Side-chain preferences of a minibinder against a DUF4242 domain

The surface that the binder covers is formed by two helices and the adjoining loops and strands of a DUF4242 domain-containing protein from a Chloroflexota bacterium. It mixes nonpolar patches with charged and amide side chains, and it faces a 66-residue minibinder of three helices. All structures and binding effects described here come from computation, and none is an experimental observation.

Target sequence: MLGDTTPGFSTGLSTLPDSLARRSAHNGRSVSLFIVDRIIPGLTVQQLGIAQHAMVESARRLGGNGARIRYIRSTLIPAQSRCLCLFEADHRNLVRTVNETAQFPFSRIDEALELATPLTVTAT

Starting binder sequence: DEMDEEEFEAFMEAQMDRARRAFRRGGRESSEEIRRFFRSRFRFARELYRQNPRYYREYYRRFFRR

Here is the predicted structure of the unmutated complex.
């Protein structure tokens, strides 16, 4: 087959200083966190559970191809019909692929930084 | 409704083609396993579409950009 040059868009979000944020580590290589934001009126908890399984299955299949991608959790905000899904992945496009193949609609995908509760503060 | 269903099927076929390319490199899954997965995704998406036709049409329009 003739070489297909995939058009690569730069991931400019990696310019953030690491000293200001923590990125998730996986297999000794740095991966990024992403939040998939969606507003789906009428989404039930049962439907969310079905979508969760589909996202896990899709991520596992992509991971079988060597990609680094993992579904972590979802947070449902019922008053807004809004669901925030947290992923870790090498690239935003992996997260997009998981959600598209799972057929779970979304509005946007943003790179995110996670700050843990300051445990050392409570130890004083 | 028939027109919406045809558009929905076209959307699903495009997603299936994209997914097949994304999963092909692994080589560990049979075509039947992939078809079974997308059949369940098709059913799920149809249910969402039925419940929220306006939302799903907007989602579809955004992703197929025309």
């Amino acid at each position: 087959m003739l070489g297909d040059t995939t058009p690569g868009f730069s991931t400019g979000l990696s310019t953030l200083p690491d000293s200001l944020a923590r990125r998730s580590a996986h297999n000794g290589r740095s991966v990024s966190l992403f939040i998939v934001d969606r507003i789906i009126p009428g989404l039930t908890v049962q439907q969310l559970g079905i979508a969760q399984h589909a996202m896990v299955e899709s991520a596992r299949r992509l991971g079988g191809n060597g990609a680094r991608i993992r579904y972590i959790r979802s947070t449902l905000i019922p008053a807004q019909s809004r669901c925030l899904c947290l992923f870790e992945a090498d690239h935003r496009n992996l997260v997009r692929t998981v959600n598209e193949t799972a057929q779970f609609p979304f509005s946007r995908i943003d790179e995110a930084l996670e700050l843990a509760t300051p445990l050392t503060v409570t130890a004083t | 409704d028939e027109m919406d269903e045809e558009e929905f099927e076209a959307f699903m076929e495009a997603q299936m083609d994209r997914a097949r390319r994304a999963f092909r490199r692994g080589g560990r899954e049979s075509s039947e396993e992939i078809r079974r997965f997308f059949r369940s995704r098709f059913r799920f998406a149809r249910e969402l579409y039925r419940q929220n036709p306006r939302y799903y049409r907007e989602y579809y329009r955004r992703f197929f950009r025309r």

At the outset, binder helix 1 lies against target Leu62, Glu100 and Thr101, helix 2 runs from target Arg61 to Gln47, and helix 3 covers target Pro105 and Phe106. Substitutions always refer to the binder. Each mutant is compared with the reference, the best design so far, which changes only when a mutant outranks it.

The substitution p.Phe23Met, in helix 1, is predicted to weaken binding. Phenylalanine rests against target Ser58, Arg61, Leu62 and Thr101, whereas methionine keeps only Arg61. A broad ring probably fills this site better than a thin, flexible chain.

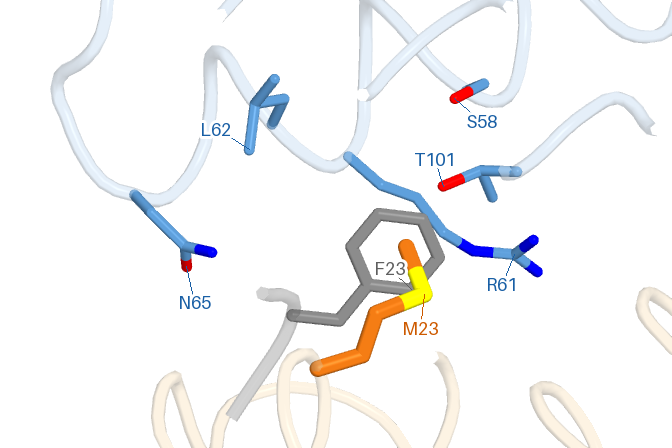
The site of p.Phe23Met beside target Ser58, Arg61, Leu62 and Thr101, with the old side chain gray, the new one orange and target residues blue. The close-ups each come from a single predicted structure, whose polar contacts are dashed; the text follows the consensus of the predictions, so the two can differ.

Combining p.Glu29Gln, p.Phe38Tyr and p.Phe44Tyr gives a mutant that ranks far lower and has no reliable placement. It removes the charge that pairs the binder's first loop with target Arg61, and adds hydroxyls to helix 2 rings that meet target Thr101 and the Ile50 patch. Burying a hydroxyl can be costly, but the individual effects cannot be separated.

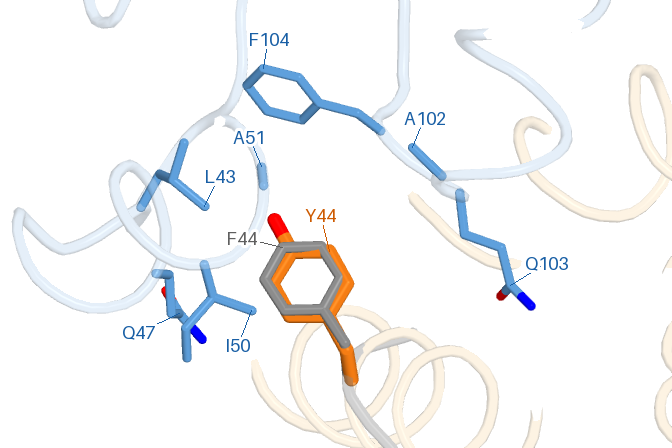
The site of p.Phe44Tyr, with target Gln47, Ile50 and Ala51.

The set p.Arg25Gln, p.Glu29Ile and p.Leu48Phe is predicted to weaken binding greatly. In the reference, binder Arg25 meets target Asn65, Glu29 pairs with target Arg61, and Leu48 in helix 2 only grazes the target. The mutant's position is too uncertain to show whether lost charge or added bulk matters.

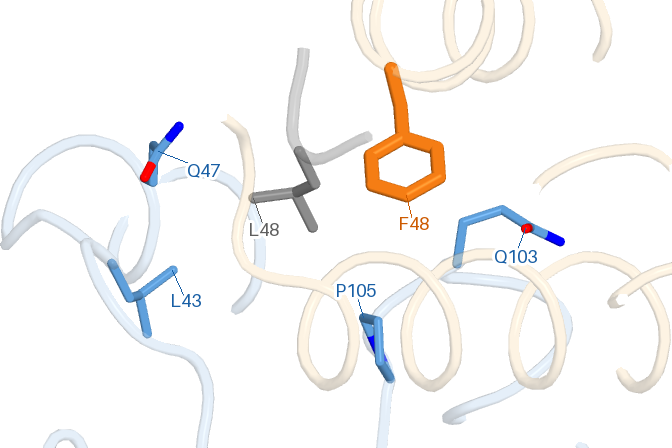
The substitution p.Leu48Phe overlaid on the reference pose, near target Leu43, Gln47, Gln103 and Pro105.

With p.Arg41Ala, p.Tyr55His and p.Phe63Leu, the design ranks much lower. All three side chains shrink: Arg41 in helix 2 had reached target Ala54, Ala102 and Gln103, while in helix 3 Tyr55 had covered target Ile39 and Pro41, and Phe63 target Phe106. Reduced packing is a plausible cause, though no dependable complex emerges.

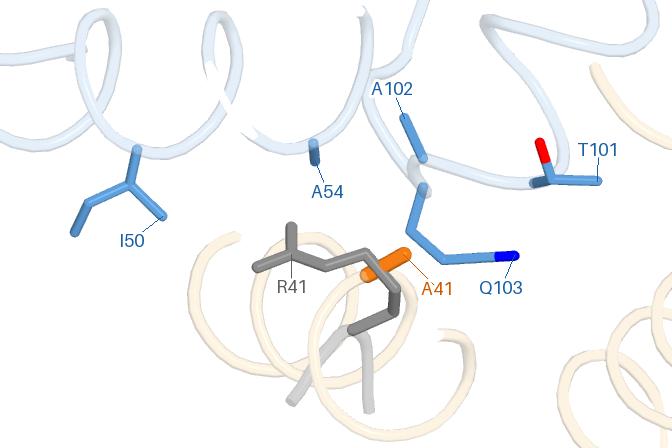
The substitution p.Arg41Ala overlaid on the reference pose, near target Ala54, Ala102 and Gln103.

A mutant carrying p.Glu29Ser, p.Arg41Met and p.Tyr59Met also ranks far lower. It gives up the salt bridge to target Arg61, the arginine's hydrogen bond to the backbone of target Ala102, and a ring on target Pro105. Its placement is unresolved, so none can be singled out.

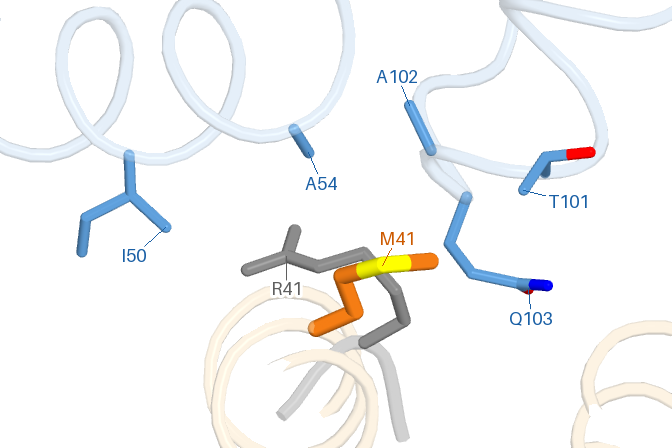
The site of p.Arg41Met, with target Ala54, Ala102 and Gln103.

Together, p.Gly26Tyr, p.Arg54Glu and p.Tyr60Arg are predicted to strengthen binding greatly, and all three enter the reference. At the end of helix 1, glycine offered a backbone hydrogen bond to target Asn65; tyrosine instead lies against target Leu62, Ala67 and Leu94, and binder Ala22 and Phe23 gain contact with target Thr97. Covering this nonpolar patch is a likely benefit. The two helix 3 positions make no persistent target contact, although their contribution cannot be excluded.

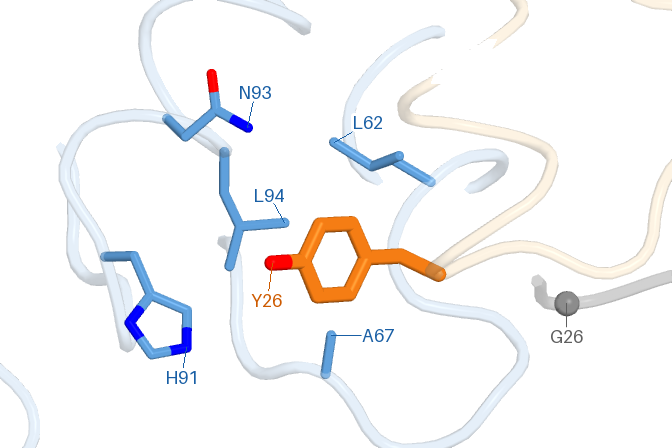
The site of p.Gly26Tyr, with the old binder overlaid on the new pose beside target Leu62, Ala67 and Leu94.

In helix 3, p.Tyr59His ranks lower. Histidine still meets target Pro105 and Phe106, but binder Tyr56 loses Pro105 and binder Tyr55 loses a hydrogen bond to target Ser107. The larger, less polar tyrosine may seat the whole helix better.

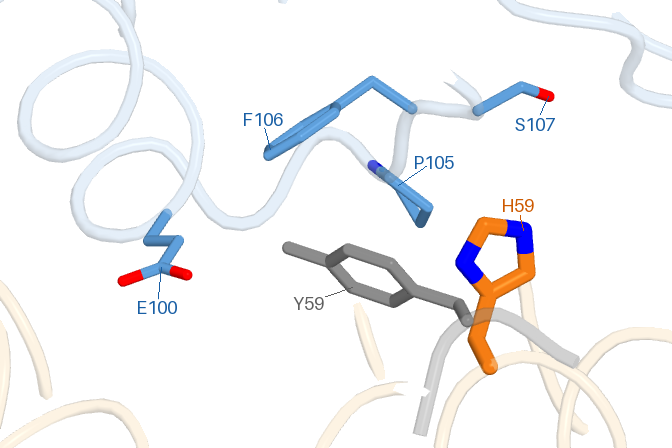
The site of p.Tyr59His, with target Pro105, Phe106 and Ser107.

The combination of p.Arg28His, p.Glu29Leu and p.Phe44Tyr is predicted to weaken binding sharply. In the loop, histidine trades packing on target Gly64 and Asn65 for a hydrogen bond to the backbone of target Gly63, and leucine touches target Arg61 without a salt bridge. Tyr44 retains target Ile50 but loses Gln47, Ala51 and Phe104. Both mutants containing this tyrosine fare poorly, which casts suspicion on it without isolating it.

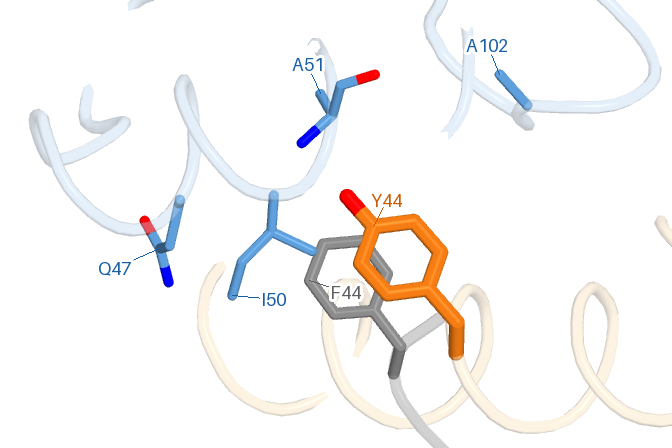
The site of p.Phe44Tyr, with the old binder overlaid on the new pose beside target Gln47, Ile50 and Ala51.

On its own, p.Glu29Trp ranks about level with the reference and is not retained. The salt bridge to target Arg61 disappears, while the indole spreads across target Glu57, Ser58 and Arg61. Packing apparently compensates for charge pairing, so losing the salt bridge need not explain the earlier setbacks.

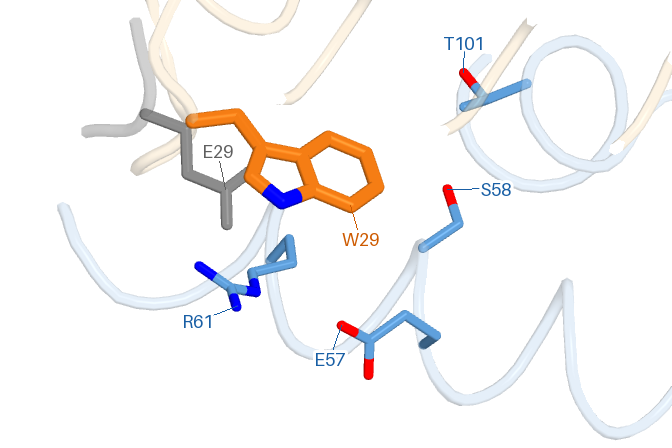
The site of p.Glu29Trp, with target Glu57, Ser58 and Arg61.

Introducing p.Phe23Thr, p.Glu29Arg and p.Asn52Leu yields a far lower rank and no trustworthy arrangement. The mutant removes the ring lying on target Leu62 and Thr101, puts a positive charge where glutamate faced target Arg61, and removes the second loop's amide that bonds to the backbone of target Pro41. Any of these could contribute.

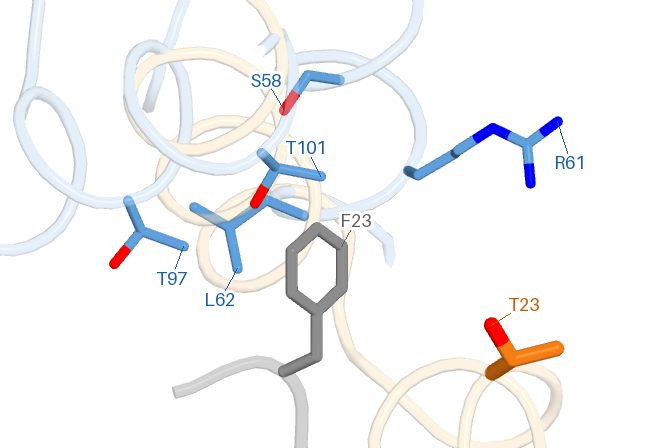
The substitution p.Phe23Thr overlaid on the reference pose, near target Arg61, Leu62, Thr97 and Thr101.

The single substitution p.Tyr26Ile is predicted to weaken binding substantially. Isoleucine keeps target Leu62 and meets Arg61 and Asn65, but misses Ala67 and Leu94, and binder Ala22 and Phe23 let go of target Thr97. Nonpolar character alone seems insufficient, and the reach of the ring probably matters.

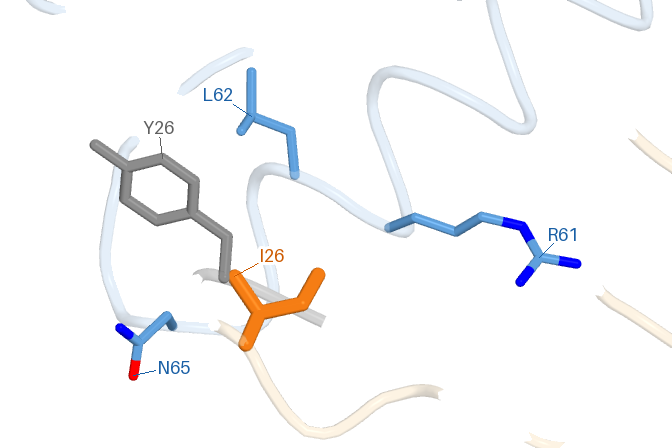
The site of p.Tyr26Ile, with the old binder overlaid on the new pose beside target Arg61, Leu62 and Asn65.

Earlier in helix 1, p.Gln15Met is predicted to strengthen binding and joins the reference. Glutamine only brushes target Glu100 and Gln103, whereas methionine settles against Glu100, perhaps along the hydrocarbon part of its side chain. Binder Phe38 also gains a backbone hydrogen bond to target Gln103.

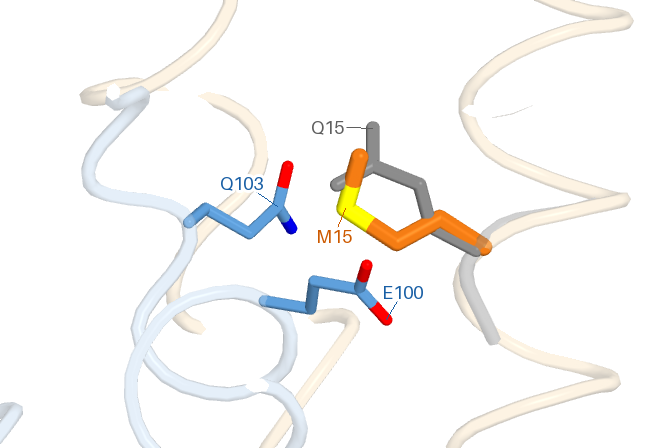
The site of p.Gln15Met, with target Glu100 and Gln103.

In helix 2, p.Arg41Leu ranks higher and is carried forward. Leucine keeps the packing on target Ala54 and Ala102 while giving up target Gln103 and the hydrogen bond to the Ala102 backbone. A compact nonpolar group may suit these alanines better than a partly buried charge. The earlier alanine and methionine at this position came with other substitutions and cannot be judged alone.

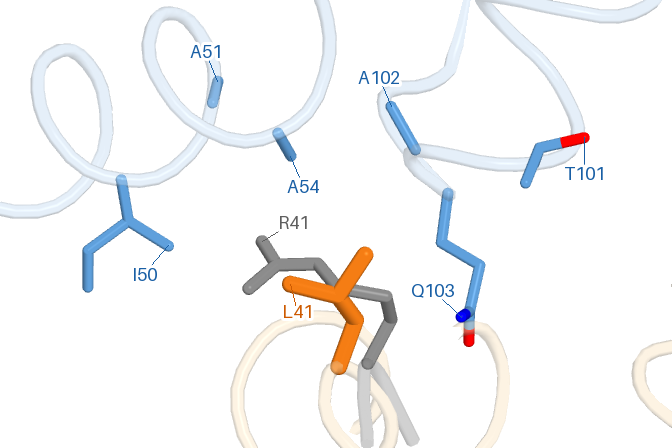
The site of p.Arg41Leu, with target Ala54, Ala102 and Gln103.

The mutant with p.Arg18His, p.Ala45Gly and p.Arg62Gln ranks far lower. In helix 1, histidine replaces the salt bridge to target Glu100 with a hydrogen bond. In helix 2, glycine scarcely reaches target Gln103, on which alanine rested, and in helix 3 glutamine loses the hydrogen bond to the backbone of target Phe106. All three helices lose something, so the cost may be shared.

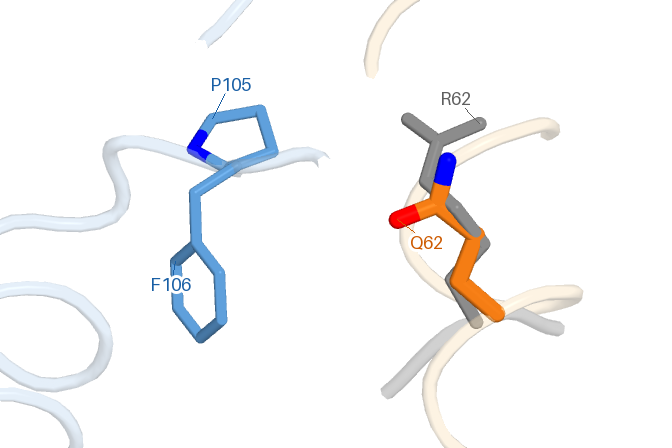
The site of p.Arg62Gln, with the old binder overlaid on the new pose beside target Pro105 and Phe106.

For p.Met15Asn, the prediction is much weaker binding. Asparagine hardly reaches target Glu100, and binder Phe63 loses that residue too. Taken with the glutamine result, this suggests that position 15 benefits from both length and nonpolar character.

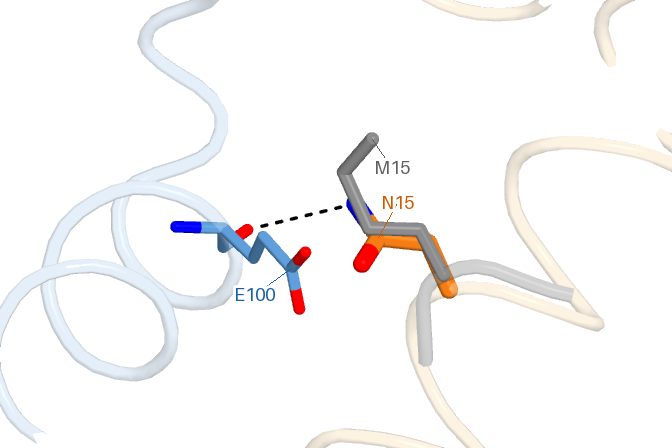
The site of p.Met15Asn, with target Glu100.

Applied together, p.Met15Val, p.Ala19Gln and p.Tyr59Met rank much lower. The binder shifts: Val15 and Gln19 in helix 1 leave the vicinity of target Glu100 and Thr101 for target Gln47, and Met59 leaves target Pro105 and Phe106 for Ile50. Binder Arg18 loses its salt bridge. These contacts reflect the displacement and do not identify its cause.

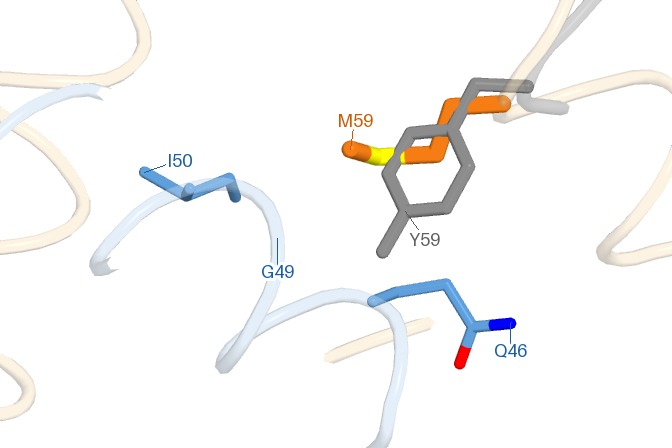
The site of p.Tyr59Met, with the old binder overlaid on the new pose beside target Gln46, Gly49 and Ile50.

The substitution p.Arg18Thr is predicted to weaken binding greatly. Arginine pairs with target Glu100, despite the like charge of target Arg96 nearby. With threonine the binder adopts another orientation, in which this residue merely skims target Gly42, suggesting that the salt bridge helps to position helix 1.

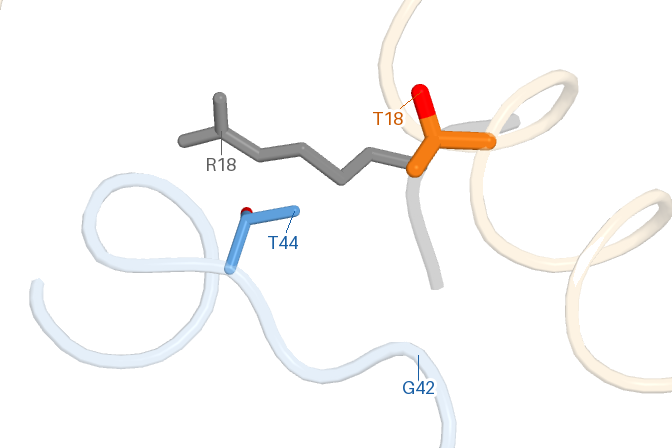
The site of p.Arg18Thr, with the old binder overlaid on the new pose beside target Gly42 and Thr44.

In helix 3, p.Tyr55Ser ranks far lower. Tyrosine lies on target Pro105, a favorable pairing of rings that serine cannot reproduce. This loss is a reasonable explanation, although the mutant has no settled position from which to confirm it.

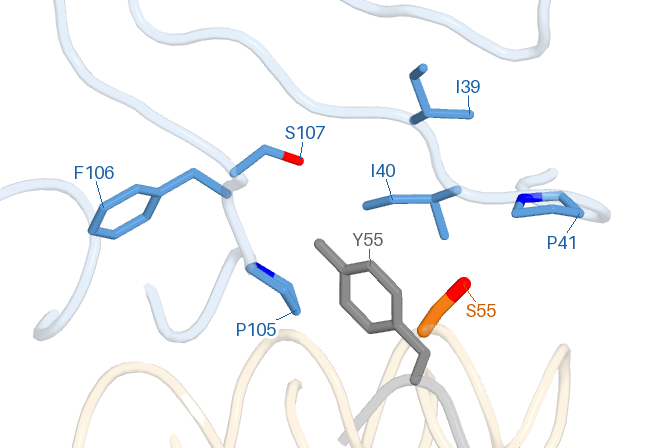
The substitution p.Tyr55Ser overlaid on the reference pose, near target Pro41, Pro105 and Phe106.

The best design overall carries p.Gln15Met, p.Gly26Tyr, p.Arg41Leu, p.Arg54Glu and p.Tyr60Arg. It ranks far higher than the starting binder, and its interface is predicted with confidence.

Final binder sequence: DEMDEEEFEAFMEAMMDRARRAFRRYGRESSEEIRRFFRSLFRFARELYRQNPEYYREYRRRFFRR

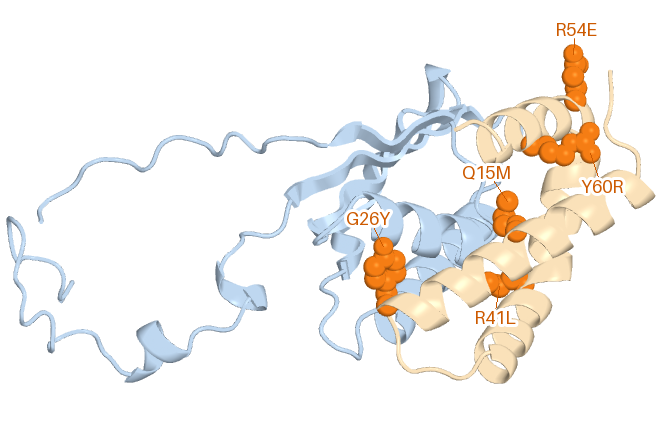
The final complex, with the target pale blue, the binder pale orange and the side chains that differ from the start shown as orange spheres.

Against this target, the predictions favor aromatic rings at binder positions 23 and 26, over the region of target Leu62, Leu94, Thr97 and Thr101, and tyrosines at 55 and 59, on target Pro105. Target Glu100 is best served by arginine at 18 and a long nonpolar methionine at 15, and target Ala54 and Ala102 by leucine at 41. Position 29 accepts glutamate or tryptophan against target Arg61. Phenylalanines at 38 and 44 and arginine at 62 are prudent to keep, though the evidence comes only from combined substitutions. The predictions chiefly disfavor shrinking the rings at 23, 26, 55 and 59, placing short polar side chains at 15 or 18, and restoring a positive charge at 41.